# An antibody Fv against a lipoyl-binding domain

A lysine in a short loop between strands is the landmark of this site. The target is a lipoyl-binding domain-containing protein from Pseudomonadota, and the binder is an antibody Fv with a heavy and a light chain. All structures and outcomes here are model predictions, untested by experiment.

Target sequence: MERLAWREPLADGTAALTKEELMDLEITVPDLGEESPEATFVGWLKSVGEPVRAGEAIAEVMTQKVNLEVASPADGVLHAQLVEPEQTVAPGAVIGTVRTP

Starting design: VH: DVQLQESGPSLVKPSQTLSLTCSVTGDSVTSDIWSWIRKFPGNRLEYMGYVLTSGLTVYNPSLKSRISITRDTSKNQYYLDLNSVTTEDTATYYCANRLGDYWGQGTLVTVSA VL: DIVLTQSPATLSVTPGNSVSLSCRASQSVSNNLHWYQQKSHESPRLLIKFANKLASGIPSRFSGSGSGTDFTLSINSVETEDFGMYFCQQGANLHPTFGGGTKLEIK

Predicted structure:
Amino acid sequence: MERLAWREPLADGTAALTKEELMDLEITVPDLGEESPEATFVGWLKSVGEPVRAGEAIAEVMTQKVNLEVASPADGVLHAQLVEPEQTVAPGAVIGTVRTP
Amino acid sequence: DVQLQESGPSLVKPSQTLSLTCSVTGDSVTSDIWSWIRKFPGNRLEYMGYVLTSGLTVYNPSLKSRISITRDTSKNQYYLDLNSVTTEDTATYYCANRLGDYWGQGTLVTVSA
Amino acid sequence: DIVLTQSPATLSVTPGNSVSLSCRASQSVSNNLHWYQQKSHESPRLLIKFANKLASGIPSRFSGSGSGTDFTLSINSVETEDFGMYFCQQGANLHPTFGGGTKLEIK
Repeated sequence: MERLAWREPLADGTAALTKEELMDLEITVPDLGEESPEATFVGWLKSVGEPVRAGEAIAEVMTQKVNLEVASPADGVLHAQLVEPEQTVAPGAVIGTVRTP
Repeated sequence: DVQLQESGPSLVKPSQTLSLTCSVTGDSVTSDIWSWIRKFPGNRLEYMGYVLTSGLTVYNPSLKSRISITRDTSKNQYYLDLNSVTTEDTATYYCANRLGDYWGQGTLVTVSA
Repeated sequence: DIVLTQSPATLSVTPGNSVSLSCRASQSVSNNLHWYQQKSHESPRLLIKFANKLASGIPSRFSGSGSGTDFTLSINSVETEDFGMYFCQQGANLHPTFGGGTKLEIK
């Protein structure tokens, strides 16, 4: 994202800003249901730098008696992993990012 | 009905690897979370670890350097490997699902010179 | 690790009487506490799941109560087939643990 090349700016500078803002979508923990207000992060199914597809399972969390997959929000590349196994996560918590093409 | 059956050696020498098989019938080994649990002499139970439907594994921290749990979907089996055993690993070993509603019959493994 | 402490270690009872077994957790496990019976030479048998839910095929004389750190298994009118070991088990995190057990024996 960063180092997105500053090209020669147009007089208004608008074109350079649009390239810097498009790249990363957050991966969030889904709703876990009423019985499971929190989960424990089990692990990543993908490594940083791996291509991912929208809806593809990329991580796993565990509630009381079930494991739940966390899906990629978009096609792209897994860019950041922000949590490690055994960390507690809640619905809506950001666990990583996908960089879109 | 789901049934689990442990198999493997009943006697293992110290420093060797203890290897056990759990055969699962009535369900797919990929459709549940499958565990290894052991019972020591004196009635102490220890949860050793488990393999999730995704194939990720979770191990008891006290065993993490020595334990491996794997599965073979074509044989519908999952496995325990416990490295570098000592006499303190003598126990009855059980396979079970993590919810605890299915258990194998258990197999006694003795670690002795 | 979450430590589960069961008491008493041994409980002697005459068939027909009722008993209660205690399990205390070193930190809250919410309702993630389960009870097992293990008779001699048998595998553990799930009795109660999630503190108070009777497992499939278990007689209604068994019941569970509690939440957080203090849990109780009750057996109303103990039968001769109920003698054996009883274990609690927590599943509140990735690393399940068992209690040390209570031996239920004939008085």

Numbering runs sequentially along each chain rather than following an antibody scheme. At the outset, the heavy loop CDR-H2 lies across the strands bearing target Val42, Glu60, Met62 and Asn67. The light chain meets target Gln64 and Lys65 in the loop and, through CDR-L3, target Thr40 and Glu86. Each step is compared with the template, the best design so far.

## CDR-H2 and CDR-L3

What happens when heavy Leu52Met, light Leu94Ile and light His95Phe are made together? Predicted binding is reduced. In the template, both leucines lie against target Val42 and Met62, and light His95 hydrogen-bonds to target Glu86. Phenylalanine cannot make that bond, but the model places this variant too uncertainly to identify the costly edit.

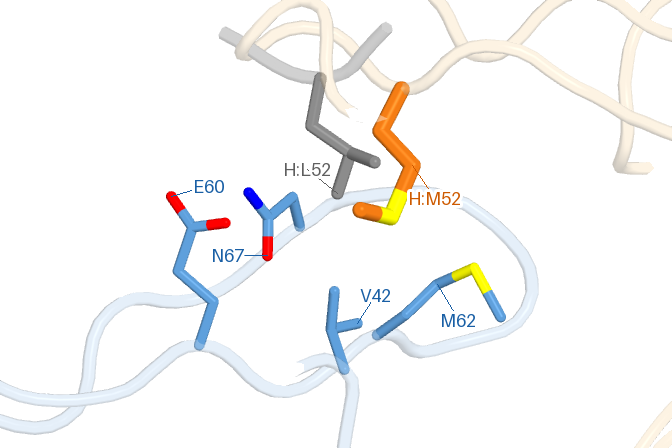
Heavy Leu52Met beside target Val42, Glu60, Met62 and Asn67, with the old side chain gray, the new one orange and target residues blue. Throughout, dashed lines are the polar contacts of just the one model drawn; the text goes by what most predictions agree on, which may be fewer bonds.

How do heavy Tyr50Asn, light Gly91Lys and light Leu94Phe fare? The predicted effect is negative. The edits remove a ring from target Met62, add a long charged side chain where glycine grazed target Gln64, and enlarge the leucine on target Val42. No reliable pose emerges, so their effects cannot be separated.

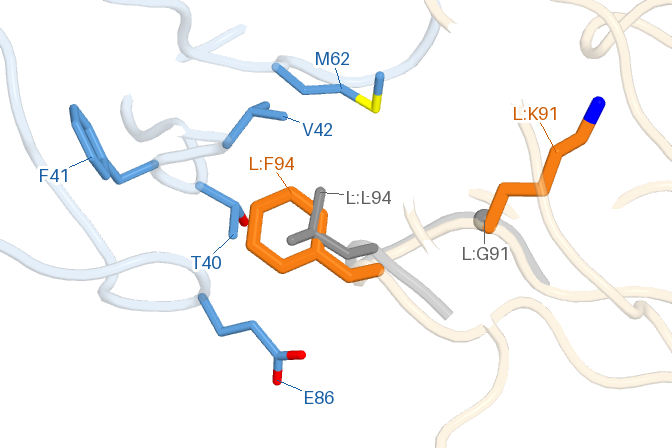
Light Leu94Phe and Gly91Lys, laid onto the earlier design's pose, with target Thr40, Val42, Met62 and Glu86.

## The lysine loop and the strand face

What does light Phe50Glu do? It is predicted to be beneficial and enters the template. The phenylalanine in CDR-L2 rested on target Gln64 and Lys65, whereas the glutamate holds no consistent contact, and heavy Thr53 loses its hydrogen bond to target Asn67. These contacts do not explain the gain, though a negative charge may suit the lysine's neighborhood.

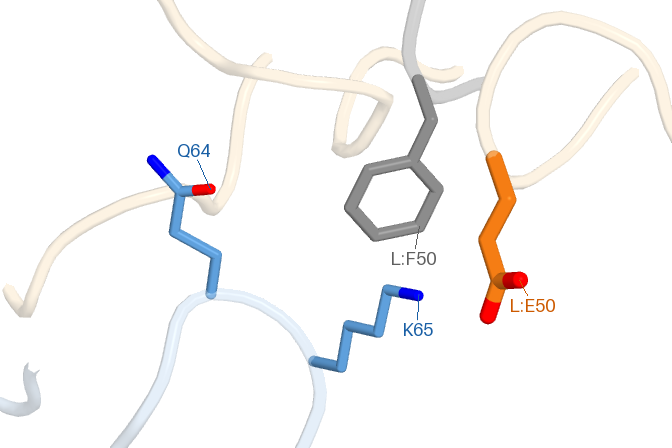
Light Phe50Glu with target Gln64 and Lys65.

What follows from heavy Leu56Ile? The design is far less likely to bind, by the model. Leucine here in CDR-H2 covers target Val42, Gly43 and Leu45, while the isoleucine variant has no dependable pose. The two are equal in size and similarly hydrophobic, so shape probably matters: isoleucine branches closer to the backbone.

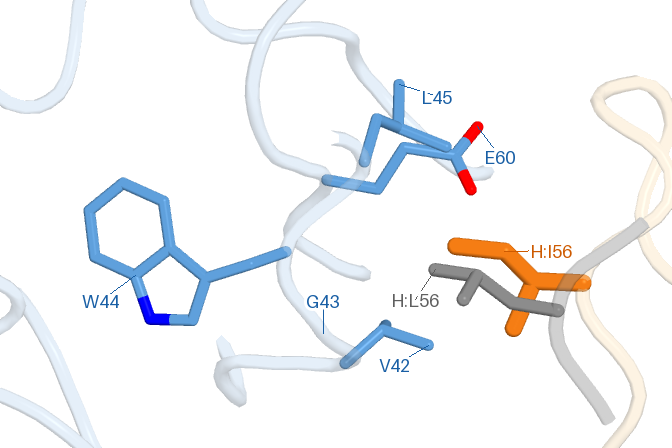
Heavy Leu56Ile with target Val42, Gly43, Trp44, Leu45 and Glu60.

How does heavy Ser54Leu compare? Predicted binding is greatly improved, and the edit is carried forward. The serine touched target Leu45 and hydrogen-bonded to target Glu60. Leucine lies against both and reaches target Glu69, while its backbone bonds to Glu60. Heavy Ile33 and Thr53 also engage target Asn67, although light Asn32 loses a bond to the target Gln64 backbone. The larger side chain probably buries more surface, including the carbon stems of the glutamates.

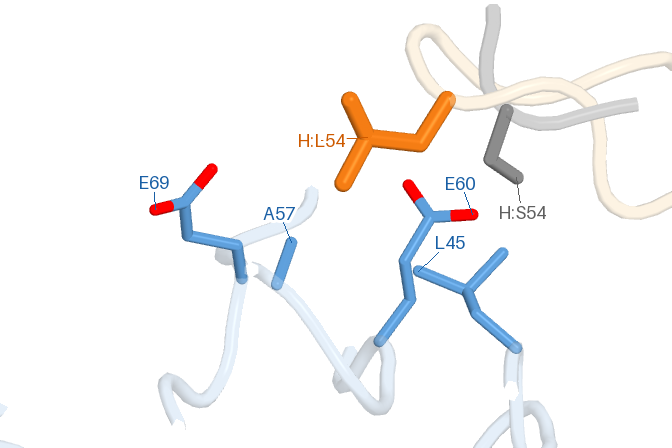
Heavy Ser54Leu with target Leu45, Ala57, Glu60 and Glu69.

What comes of heavy Leu52Ile, Leu56Ile and Leu99Tyr? This is a much poorer predicted binder, without a trustworthy pose. The first two leucines covered the strand face around target Val42 and Glu60, and the third, in CDR-H3, leaned on target Lys65. Heavy Leu56Ile was already costly alone, so little can be concluded about its companions.

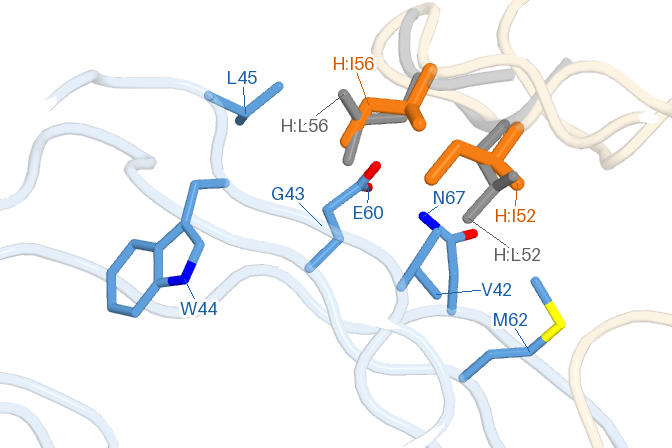
Heavy Leu56Ile and Leu52Ile with target Val42, Leu45, Glu60, Met62 and Asn67.

What is the effect of light Lys53Leu? It is predicted to be strongly deleterious. This CDR-L2 lysine sits near target Lys65, so removing it might seem to relieve repulsion. However, leucine finds no lasting contact, and although light His95 settles against target Glu86, heavy Leu54 loses its backbone bond to target Glu60 and its contact with target Glu69. Heavy Thr53 also packs less against target Asn67. The lysine may support the pose indirectly.

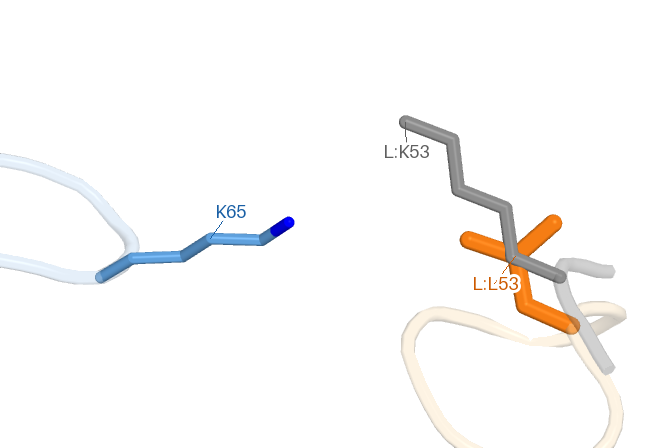
Light Lys53Leu with target Lys65.

## Around target Met62

How does the design respond to heavy Tyr50Gln, heavy Leu99Ile and light Ser30Asn? Predicted binding falls. Glutamine only brushes target Met62, where tyrosine packed, and isoleucine similarly loosens the contact with target Lys65. Light position 30 stays marginal to target Gln64. Either loss of packing could contribute.

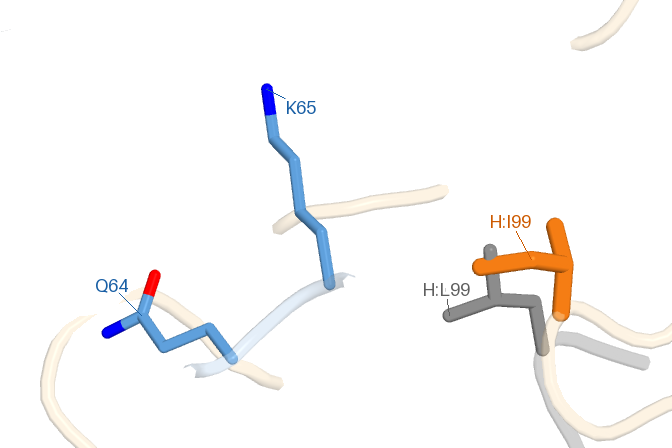
Heavy Leu99Ile with target Gln64 and Lys65.

What does heavy Tyr50Ser do alone? The predicted effect is strongly negative. Serine no longer holds target Met62, and added packing of light His95 on target Glu86 does not compensate. Methionine's thioether pairs well with aromatic rings, so losing the ring is a likely cause, consistent with the earlier asparagine and glutamine variants.

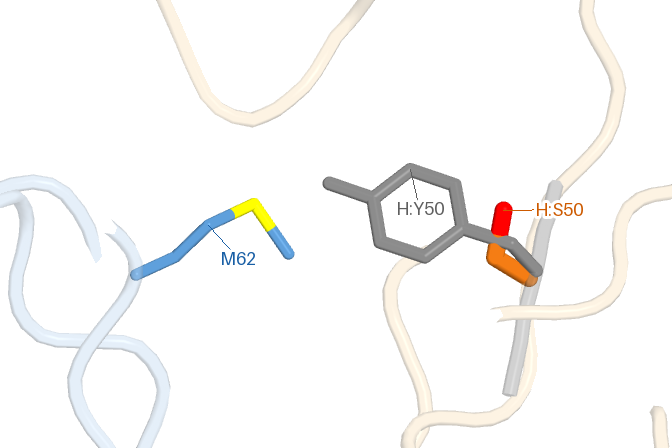
Heavy Tyr50Ser with target Met62.

Where do heavy Ile33Val, Tyr50Phe and Thr53Gly lead? They give a better predicted binder, which becomes the template. Valine in CDR-H1 keeps isoleucine's contact with target Asn67 and adds target Met62, on which phenylalanine maintains a ring. Glycine gives up threonine's hold on Asn67, and heavy Leu54 loses its backbone bond to target Glu60. Meanwhile, heavy Arg98 bonds to the target Thr63 backbone and light His95 packs against target Glu86. A closer fit around the methionine is plausible, but no single edit can be credited.

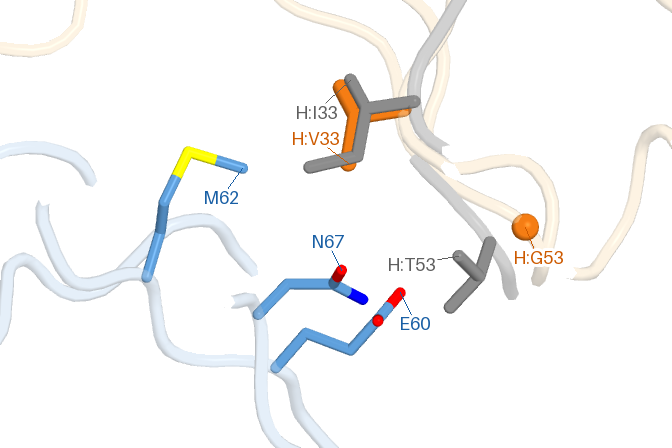
Heavy Ile33Val and Thr53Gly with target Glu60, Met62 and Asn67.

What happens with heavy Arg98Ser? The model rates binding as less likely. This CDR-H3 arginine lies along target Met62 and hydrogen-bonds to the target Thr63 backbone. Serine scarcely reaches the methionine, and heavy Leu52 loses contact with it too. A new bond from light Asn31 to target Gln64 apparently cannot make up the difference.

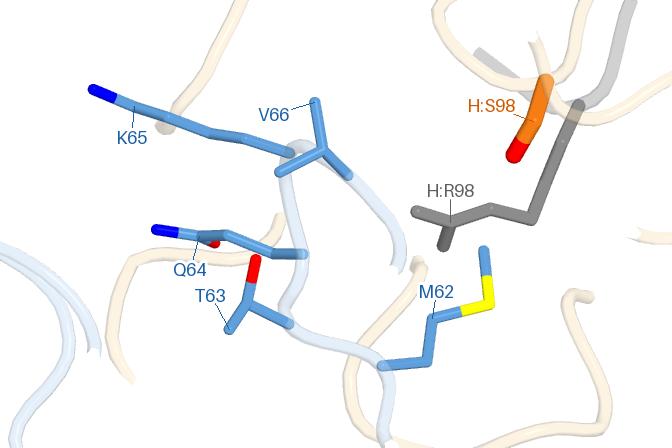
Heavy Arg98Ser with target Met62, Thr63, Gln64, Lys65 and Val66.

How does light Gly91Trp fare? Predicted binding is reduced. Glycine had no stable target contact, and the large ring only skims target Met62. Heavy Arg98 gains a bond to the target Gln64 backbone, but heavy Leu99 leaves target Lys65. Bulk here may disturb neighboring loops, which would also fit the earlier lysine variant.

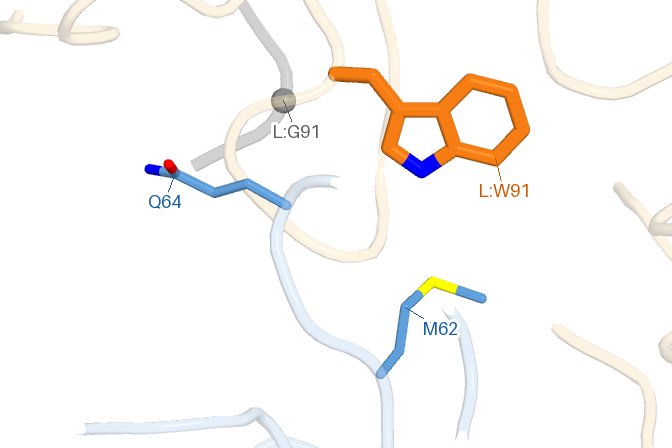
Light Gly91Trp with target Met62 and Gln64.

## CDR-H2, CDR-H3 and their neighbors

What results from heavy Leu52Gln, heavy Leu99Trp and light Lys53Gln? The combination is predicted to be highly deleterious, and its pose is uncertain. It replaces the leucine on target Val42 and Met62 with a polar residue and alters both the packing and the charge beside target Lys65. Any of these could be responsible.

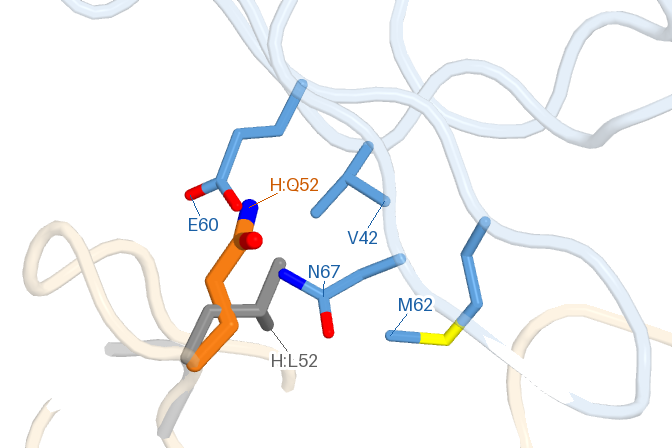
Heavy Leu52Gln, laid onto the earlier design's pose, with target Val42, Glu60, Met62 and Asn67.

What about heavy Arg98Gln? The predicted effect is negative. Like serine, glutamine makes only slight contact with target Met62 and misses the target Thr63 backbone, while light Asn31 again bonds to target Gln64. Both results suggest that arginine's reach and hydrogen-bonding tip matter here.

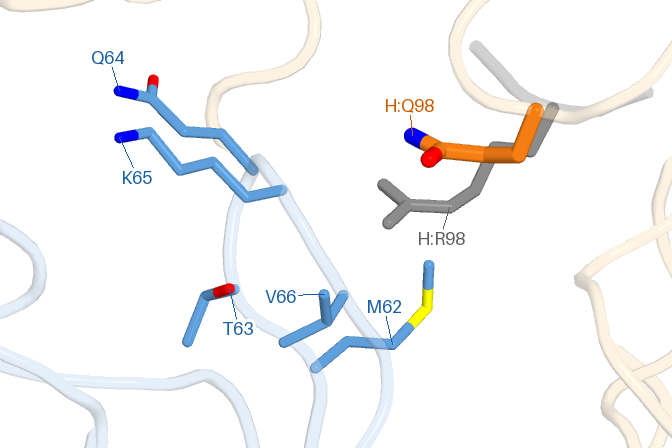
Heavy Arg98Gln with target Met62, Thr63, Gln64, Lys65 and Val66.

How do heavy Phe50Ile, Leu54Ser and Leu99Arg compare? They make a poorer predicted binder. Isoleucine still packs against target Met62, but serine trades leucine's coverage of target Leu45, Glu60 and Glu69 for a hydrogen bond to Glu60. Arginine hardly meets target Lys65. Reversing an earlier gain at heavy position 54 probably contributes, though this step does not isolate it.

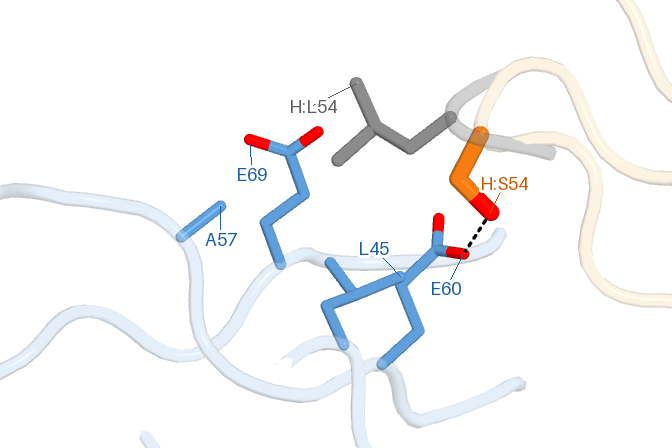
Heavy Leu54Ser with target Leu45, Ala57, Glu60 and Glu69.

What do heavy Leu56Gln, heavy Leu99Glu and light Ala92Tyr bring? Predicted binding is greatly reduced. Glutamine hydrogen-bonds to target Glu60 and the target Gly43 backbone but lacks leucine's contact with target Val42. Glutamate only grazes target Lys65 despite its opposite charge, and tyrosine adds just a faint touch on target Thr40. Heavy Val33 also leaves target Asn67. The new bonds may not repay the lost packing.

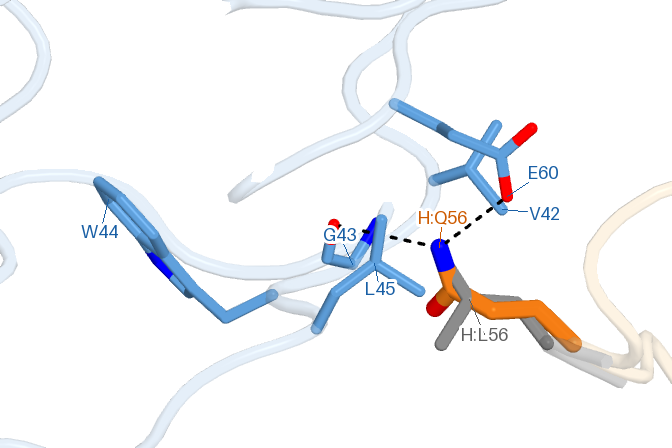
Heavy Leu56Gln with target Val42, Gly43, Trp44, Leu45 and Glu60.

## What the target asks of a binder

The best design carries heavy Ile33Val, Tyr50Phe, Thr53Gly and Ser54Leu, plus light Phe50Glu. It is a far better predicted binder than the starting design, with moderate confidence in its modelled interface.

Final design: VH: DVQLQESGPSLVKPSQTLSLTCSVTGDSVTSDVWSWIRKFPGNRLEYMGFVLGLGLTVYNPSLKSRISITRDTSKNQYYLDLNSVTTEDTATYYCANRLGDYWGQGTLVTVSA VL: DIVLTQSPATLSVTPGNSVSLSCRASQSVSNNLHWYQQKSHESPRLLIKEANKLASGIPSRFSGSGSGTDFTLSINSVETEDFGMYFCQQGANLHPTFGGGTKLEIK

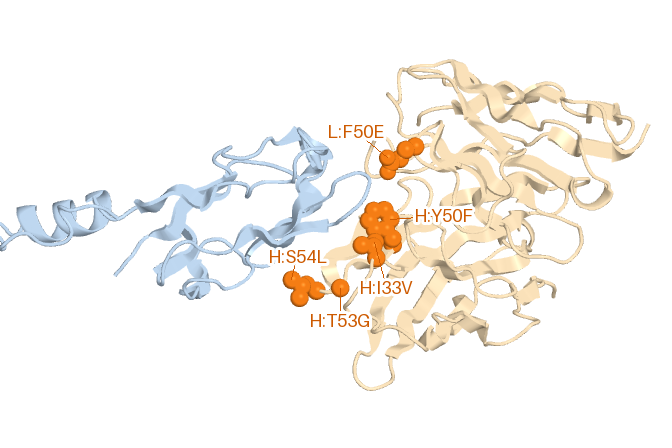
The whole final complex, with the target pale blue, the binder pale orange and side chains that differ from the start as orange spheres.

The predictions favor hydrophobic coverage of the target strands. Heavy Leu52, Leu54 and Leu56 span the surface around target Val42, Leu45 and Glu60, with the clearest evidence for leucine at 54 and 56. Target Met62 is best served by an aromatic ring at heavy 50 and by heavy Arg98, which also bonds to the target Thr63 backbone. Heavy Val33 completes this cluster.

Near target Lys65, the predictions favor light Glu50, which packs against it in the final model, and keeping light Lys53 despite the like charge. Heavy Leu99, light Leu94 and light His95 also contact the target, but were only changed alongside other edits, so their preferences are less certain.

The model disfavors isoleucine at heavy 56, small polar residues at heavy 50, shorter replacements for heavy Arg98, bulk at light 91, and trading leucine packing for hydrogen bonds.